# Shaping an antibody Fv against an AbrB/MazE/SpoVT family protein

Our target was an AbrB/MazE/SpoVT family DNA-binding domain-containing protein.

Target sequence: MKTKDASTASSGVGLLSVRECLSEYAHEAWSGWMKYMFEKSAMNKDGTVTLPKWAVDRWTRQMNLSYADLPEEEKESDRTEADRMLSIFNR

Starting Fv, numbered sequentially along each chain: VH: QVQLVQSGAEVKKPGASVKVSCKASGYTVTYFEISWVRQAPGQGIEWMGWIHMEDGDTNYAQKVQGRVTMTTDRSTSTAYMDLRSLRSDDTAVYYCARLGGGPFGPGGDYYDKAVWGQGTTVTVSS VL: DVVMTQSPLSLPVTLGQPASISCRSSQSDPLAEQLSSVNWFQQRPGQSPRRLIYKASNRDSGVPDRFSGSGSGTDFTLKISRVEAEDVGFYYCMQTLFGLSTFGGGTKVEIK

Backbone model:
């Protein structure tokens, strides 16, 4: 839930800087997941990759659960990412 | 506290097999792999493979492919490494280790402290 | 198979002076280079290894800030800014790619 406009009200330059920092974070998060997925995969001779069964099972479960239904350790992972966003937002 | 506790030292003859156990405690083992590595006397560390504790999925180093079987007993949080057709150059200290992994993707590295077992000396001699 | 080449193999260092250990991957696949990262492990005499650095540059908790890691692609470096007596031992890099892990040959750090 949005708290207050402190970061958006600080300055027009500050607002643009926060948006660009969050955009960079968004790209890094996506890139990090892609690297992680490829790192965990087996490389095939034809240039494709094969995902391991544990990853397919785990990531399918995680993808289909709401945040509220995640196990506590998995919620903590999401909270860590939220904390990174908050540190950008509250600069 | 996170711990990996290994079975005791073994002395074997060439051609025999050895099975080393690694009991994990202090964490949710199903989120992680257990890797097996070995270190011959005066030598560096050699990775042998890993087993994922949730489903028993394995991946073996090519050098030991065909001679190693890694298994898990989830009810006791124990991983096993069985090395067959032993040769004198299999003499080493064998370690289990949690070298990475965790409950989620790349953002969870901060929880993924590496933890090593105490080592199991396996001596193969005629 | 990927080979991780460490240099130097032996590194005698004066107490309080810096030490630098390099690790090079034989991996030539452009995708592997982009995914490449290493962990650094310390093994003190008679002990199990412990991790110092993960993902090339991140210190594990409890690791002194005199240890730092850097590098990307195929070339990685571990630095100790001021070597202390407790830093004696072997240091190993490890790369994990495509579900396989490979250790470097190790570097022995000793006080001269």

Every structure and binding verdict here was predicted from a modelled interface, not measured.

## The heavy-chain loops and the target's helices

We began with heavy T30D, heavy F104H and light Q34Y. Heavy F104, in CDR-H3, rested on target S77, while heavy T30 and light Q34 grazed target R58 and K35, respectively. The mutant's predicted classification was roughly affinity-neutral, so the starting design remained our reference, the design to beat. Each new residue repeated its predecessor's contacts, which probably explains why so little changed.

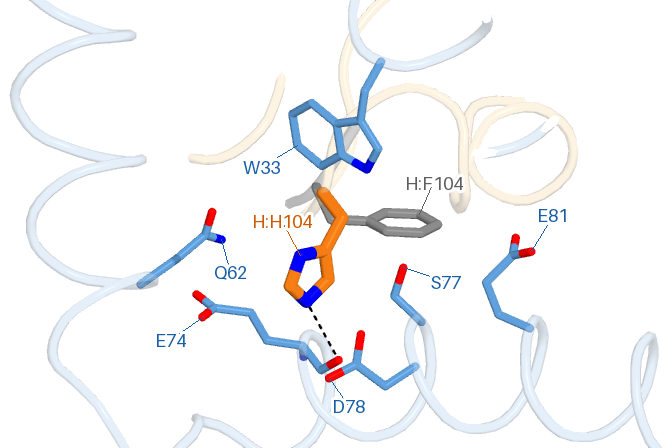
Heavy F104H near target Q62, S77 and D78, with the old side chain gray, the new one orange and target residues blue. Throughout, dashed lines are the polar contacts of just the one model drawn; the text follows the consensus of the predictions, so the two can differ.

The next step combined heavy T28S, D55N, P103Y and D109H. Heavy T28 hydrogen-bonded to target E73, and heavy D55 to the backbone of target W54, close to the like-charged target D57. Heavy P103 met target Q62 and E73, while heavy D109 had no stable partner. The model suggested that these substitutions left affinity higher than before, and all four entered the reference.

Heavy Y103 now lay against target W33 and Y36, hydrogen-bonding to the W33 backbone, and heavy H109 bonded to target S77 and E81. Heavy S28 kept its bond, and heavy N55 stayed on target W54 without the charge. Aromatic packing, new hydrogen bonds and reduced repulsion may all have contributed.

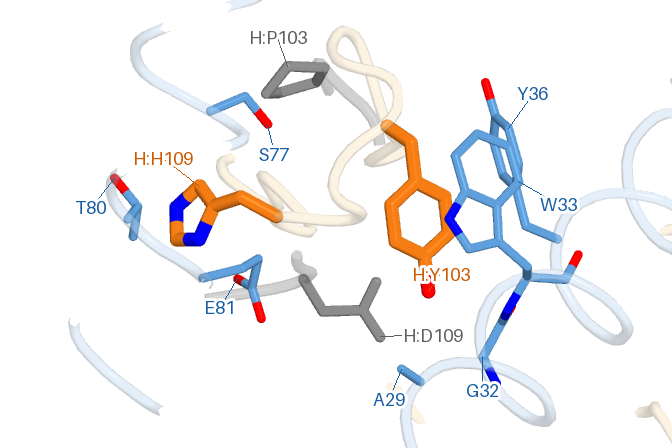
Heavy P103Y and D109H with target W33, Y36, S77 and E81, the old binder overlaid on the new pose.

Then came heavy H52V, N55H, D57L and Y103V. The first three positions, in CDR-H2, gathered around target W54, while the tyrosine covered target W33 and Y36. Compared with the reference, this set was predicted to reduce affinity sharply, and it was dropped. No reliable pose emerged, so we could only suspect that disturbing both aromatic patches cost too much packing.

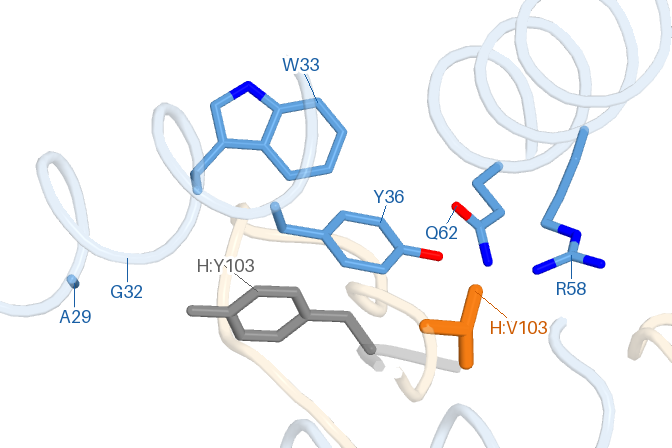
Heavy Y103V with target W33, Y36 and R58.

## The rims of the site and CDR-L1

We moved to heavy E54N, heavy G108D and light L31Y. Heavy E54 formed a salt bridge with target R58, heavy G108 skimmed target W33, S77 and E81, and light L31 leaned on target M43. On a quick computed pass, the trio seemed to hurt binding, and the reference stood. The salt bridge and the leucine's contact vanished, and heavy H109 let go of target T80 and E81, perhaps because the new aspartate repelled that glutamate.

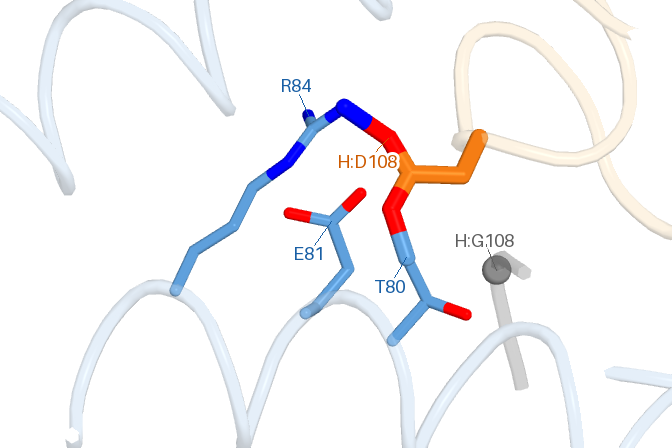
Heavy G108D with target T80, E81 and R84, the old binder overlaid on the new pose.

What about heavy S28Y, heavy G101N and light L31D? The serine bonded to target E73, the glycine brushed target Y36 and K40, and the leucine sat on target M43. Our model suggested that this combination hindered recognition, so it was set aside. Heavy Y28 traded the hydrogen bond for packing, and light D31 held nothing steadily. A carboxylate was presumably a poor partner for a greasy methionine.

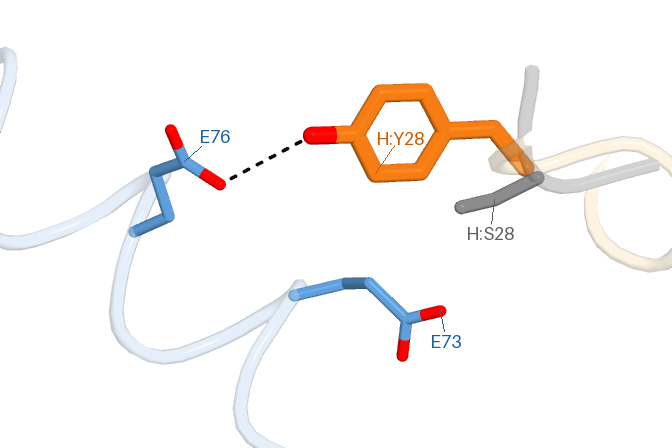
Heavy S28Y beside target E73 and E76.

Heavy P106G and G108N arrived with light L35M and L97I. Heavy P106 rested on target Q62 and light L35 on target K35 and F38; the other two made only glancing contact. The prediction classed this mutant as affinity-reducing, and it was not kept. Heavy N108 reached target E28 and A29, and light M35 met target F38 and V49, but heavy W50 and D57 left target W54. A reshaped CDR-H3 may have shifted the whole binder.

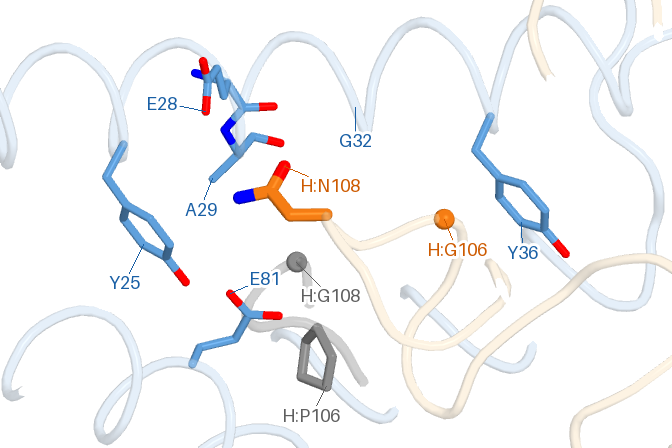
Heavy G108N and P106G with target E28, A29, G32 and Y36, the old binder overlaid on the new pose.

Next were heavy E54D, heavy G102R and light L35F. The glutamate paired with target R58, the glycine grazed target Y36, and the leucine spanned target K35 and F38. The model put affinity lower than before, leaving the reference unchanged. Heavy R102 gained a salt bridge to target E73, but heavy D54 lost its own, probably for lack of reach. Light F35 retained only target F38, and heavy H109 lost its bond to target E81.

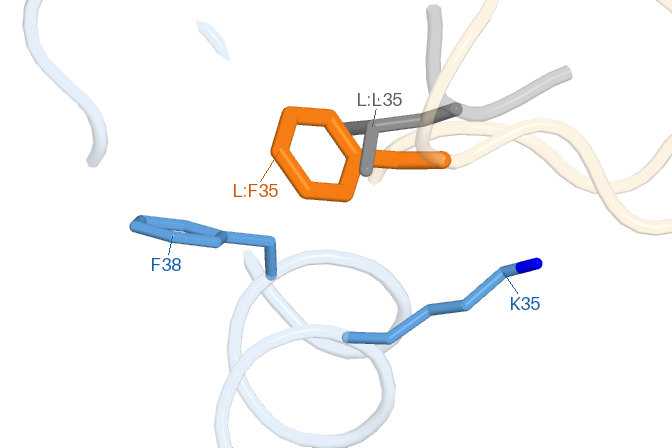
Light L35F against target K35 and F38.

## CDR-H3, CDR-L3 and the neighbouring salt bridges

The following step made heavy E33I and Y103T with light L35F and F98K. Heavy E33 had a salt bridge to target K40, and heavy Y103 covered target W33 and Y36. Light L35 touched target K35 and F38, while light F98 met target E39, S41 and M43. Relative to the reference, the variant was predicted to reduce affinity greatly, and it was discarded. Its pose was too uncertain to read, though removing a charge pair and two rings was a plausible cause.

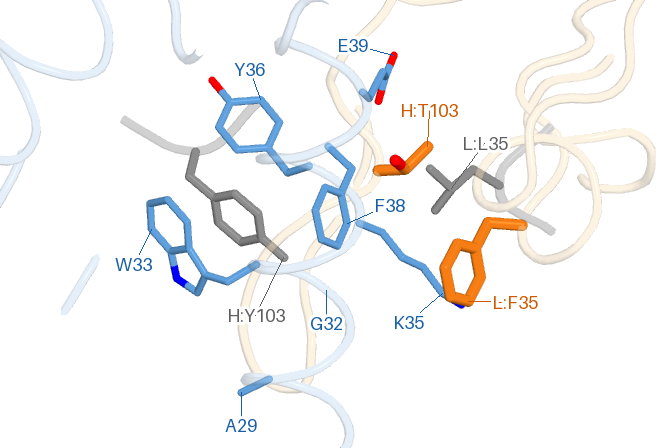
Light L35F and heavy Y103T with target W33, K35, Y36 and F38, the variant placed on the earlier design's pose.

Then we had heavy P106Y, heavy H109G and light F98I. The proline touched target Q62, the histidine held target S77, T80 and E81, and the phenylalanine shared a backbone hydrogen bond with target E39. In the model, these seemed to hurt binding and went no further. Heavy Y106 made only faint contact, heavy G109 managed just a backbone bond to target E81, and light I98 packed against target A42 and M43 without the E39 bond. Losses on both chains probably added up.

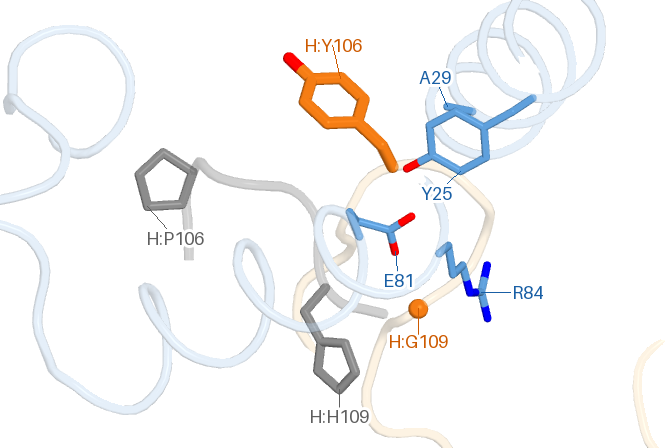
Heavy P106Y and H109G with target Y25, A29 and E81, the old binder overlaid on the new pose.

Heavy Y31F, G101D, G102A and Y110F followed. Heavy Y31, in CDR-H1, lay on target R58 and hydrogen-bonded to target E74; the other three brushed target Y36. Our model suggested that the set hindered recognition, and the reference stayed. With no trustworthy pose, contacts could not tell us why, although phenylalanine lacks the hydroxyl that suits a glutamate partner.

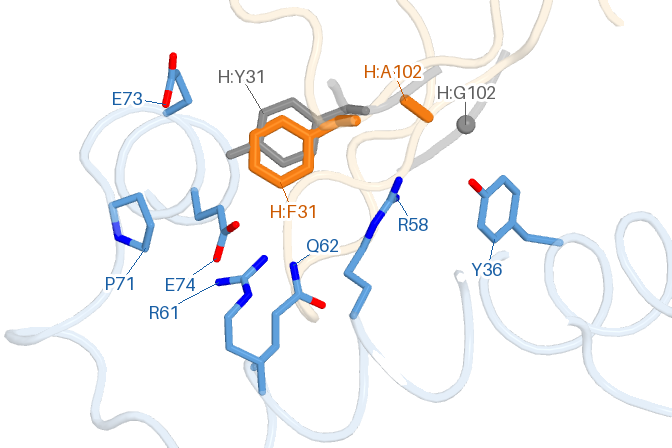
Heavy Y31F and G102A with target Y36, R58 and E74.

Another step joined heavy E33Y, Y103V and G105H to light G99N. Heavy E33 paired with target K40, heavy Y103 rested on target W33 and Y36, and both glycines scarcely met the target. The computed classification was strongly affinity-reducing, so nothing carried forward. The binder found no convincing placement. As before, heavy E33 and Y103 had changed together, and we could not separate their roles.

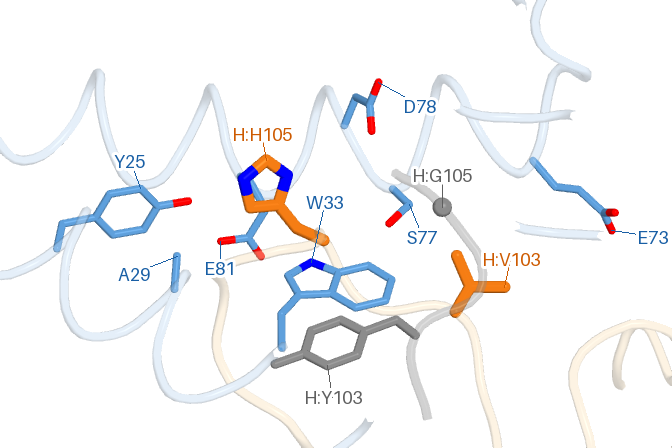
Heavy Y103V and G105H with target W33, S77 and D78, the variant placed on the earlier design's pose.

We turned to heavy E54K, heavy G108S and light D29E. Only heavy E54 had a firm partner, target R58; the glycine skimmed target W33, S77 and E81, and the aspartate target M43. The model suggested affinity far lower than before, and the variant was rejected. No dependable structure resulted, but a lysine facing an arginine would likely turn attraction into repulsion.

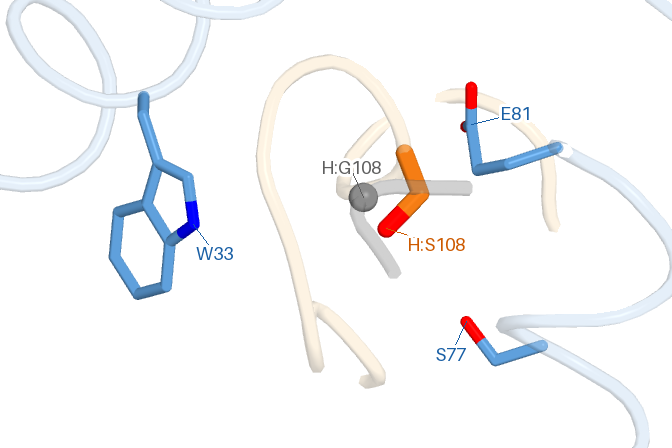
Heavy G108S with target W33, S77 and E81.

## The CDR-H3 tip and the helix around target D78

Here the substitutions were heavy G107H, G108K and H109T, plus light F98K. Heavy G107 bonded through its backbone to target D78, heavy G108 sat loosely nearby, heavy H109 gripped target S77, T80 and E81, and light F98 covered target S41 and M43. Against the reference, they were predicted to reduce affinity and were left behind. The pose was unresolved, so lost histidine and phenylalanine packing remained only a guess.

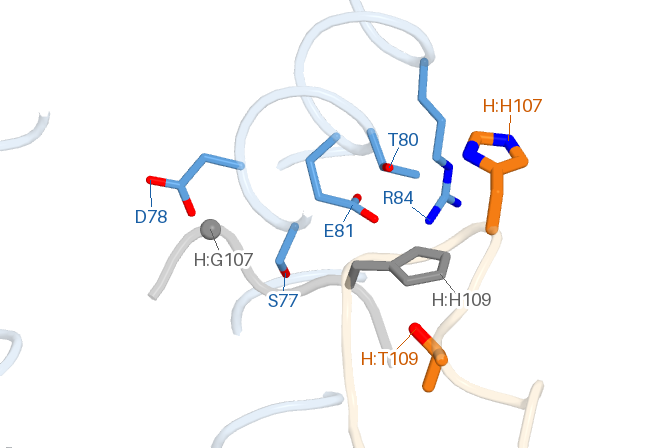
Heavy G107H and H109T with target D78, T80 and E81, the variant placed on the earlier design's pose.

Heavy G107H returned alongside heavy Y103R and light L97I. The glycine bonded to target D78, the tyrosine lay on target W33 and Y36, and the leucine grazed target E39. The computed picture seemed about binding-neutral, and the reference held. Heavy H107 preserved the backbone bond, light I97 had no lasting contact, and heavy R103 still covered both rings. Arginine's long side chain and flat end could apparently stand in for tyrosine, while new backbone bonds may have offset losses elsewhere.

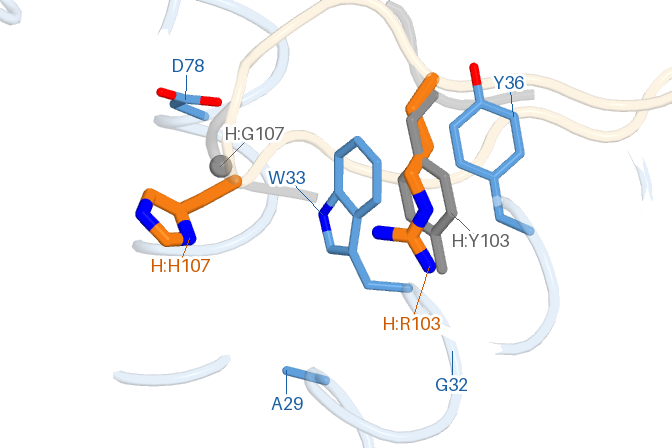
Heavy Y103R and G107H with target W33, Y36 and D78.

Then came heavy F104L, heavy G105K and light G99S. Heavy F104 contacted target Q62 and E73, heavy G105 brushed target W33, Q62 and S77, and light G99 skimmed target E39 and S41. Our model suggested that this set greatly enhanced recognition, and it became the reference.

Heavy K105 stretched along target Q62, L70 and E74 and formed a salt bridge with D78. Light S99 hydrogen-bonded to the backbone of target E39 and K40, and heavy L104 kept the old contacts. A positive charge in that acidic patch was an appealing explanation, but the step did not isolate it.

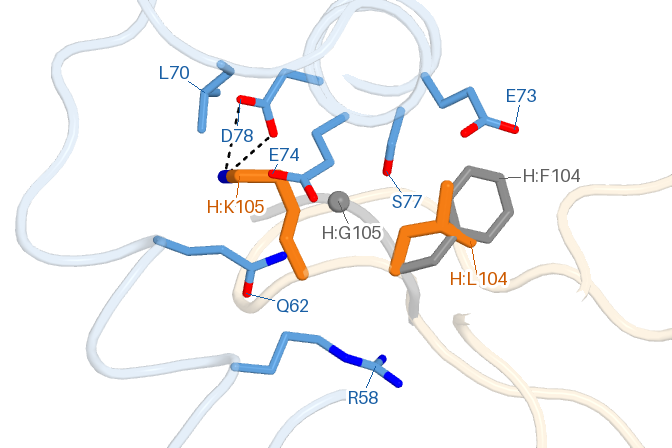
Heavy G105K and F104L with target Q62, L70, E73, E74 and D78.

From there we tried heavy G102D, Y110F and Y111L with light S99E. Heavy G102 and Y110 grazed target Y36, heavy Y111 rested on target S77, and light S99 held the target backbone. The mutant was classed as affinity-reducing in the prediction and was not adopted. Heavy D102 bonded to target Y36 and K40, and heavy F110 settled against that same tyrosine. However, heavy L111 lost contact and light E99 lost the serine's bonds, which probably outweighed those gains.

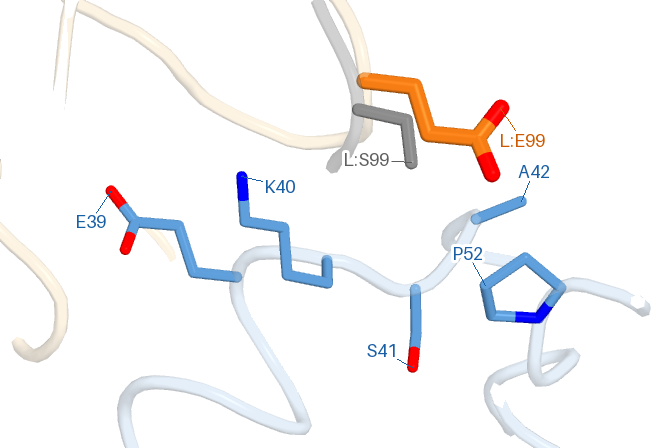
Light S99E with target E39, K40, S41 and P52.

Heavy G102P, G108E and H109S came with light Q34M. Heavy H109 engaged target S77, T80 and E81, the glycines made marginal contact, and light Q34 had no steady partner. The model left affinity far lower than before, and the reference remained. Heavy E108 bonded to target S77, but the other three new residues held nothing, and heavy S28 lost its bond to target E73. Removing the histidine while adding an acid near an acidic helix may have unsettled the loop.

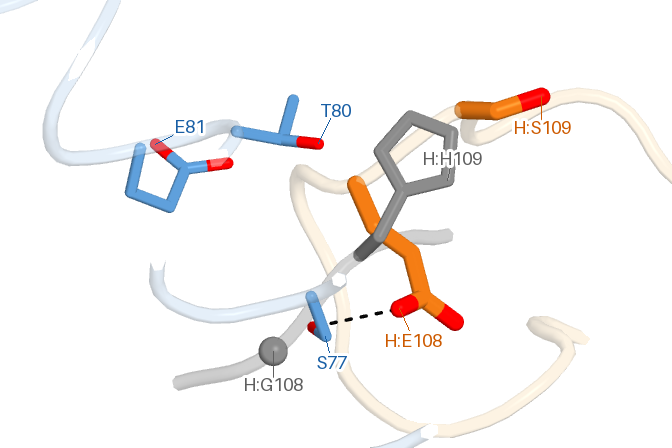
Heavy H109S and G108E with target S77, T80 and E81, the old binder overlaid on the new pose.

## The interface as a whole

The best design carried heavy T28S, D55N, P103Y and D109H from one step, and heavy F104L, heavy G105K and light G99S from another. It was predicted to bind far better than the start, with a confidently modelled interface.

Its sequence: VH: QVQLVQSGAEVKKPGASVKVSCKASGYSVTYFEISWVRQAPGQGIEWMGWIHMENGDTNYAQKVQGRVTMTTDRSTSTAYMDLRSLRSDDTAVYYCARLGGGYLKPGGHYYDKAVWGQGTTVTVSS VL: DVVMTQSPLSLPVTLGQPASISCRSSQSDPLAEQLSSVNWFQQRPGQSPRRLIYKASNRDSGVPDRFSGSGSGTDFTLKISRVEAEDVGFYYCMQTLFSLSTFGGGTKVEIK

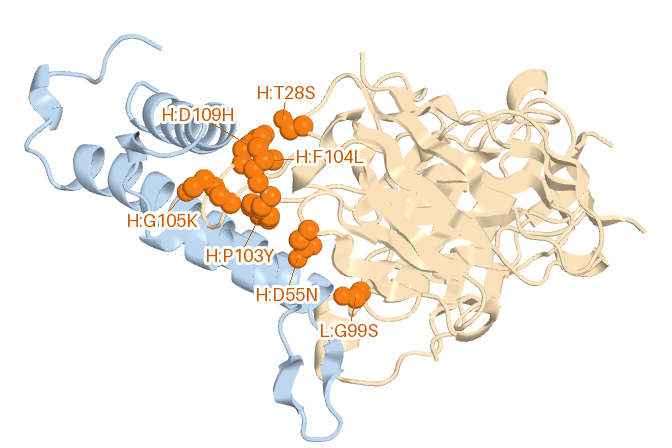
The whole final complex, with the target pale blue, the binder pale orange and side chains that differ from the start as orange spheres.

So what did this target want? In CDR-H3, the predictions favored tyrosine, or possibly arginine, at heavy 103 against target W33 and Y36, lysine at heavy 105 reaching target D78, and histidine at heavy 109 beside target E81. They favored keeping glutamates at heavy 33 and 54 for target K40 and R58, hydroxyls at heavy 28 and 31 for target E73 and E74, and CDR-H2 packed around target W54. On the light chain, they favored hydrophobic L31, L35 and F98 over target F38 and M43, with a small serine at light 99 bonding to the target backbone.

They disfavored designs with valine or threonine at heavy 103, any tested replacement of heavy G108 or H109, a shortened or reversed charge at heavy 54, or charges at light 31, 98 and 99. Because substitutions always came in groups, each preference remained an inference. Still, a new salt bridge twice failed to improve predicted binding when established contacts were lost along with it.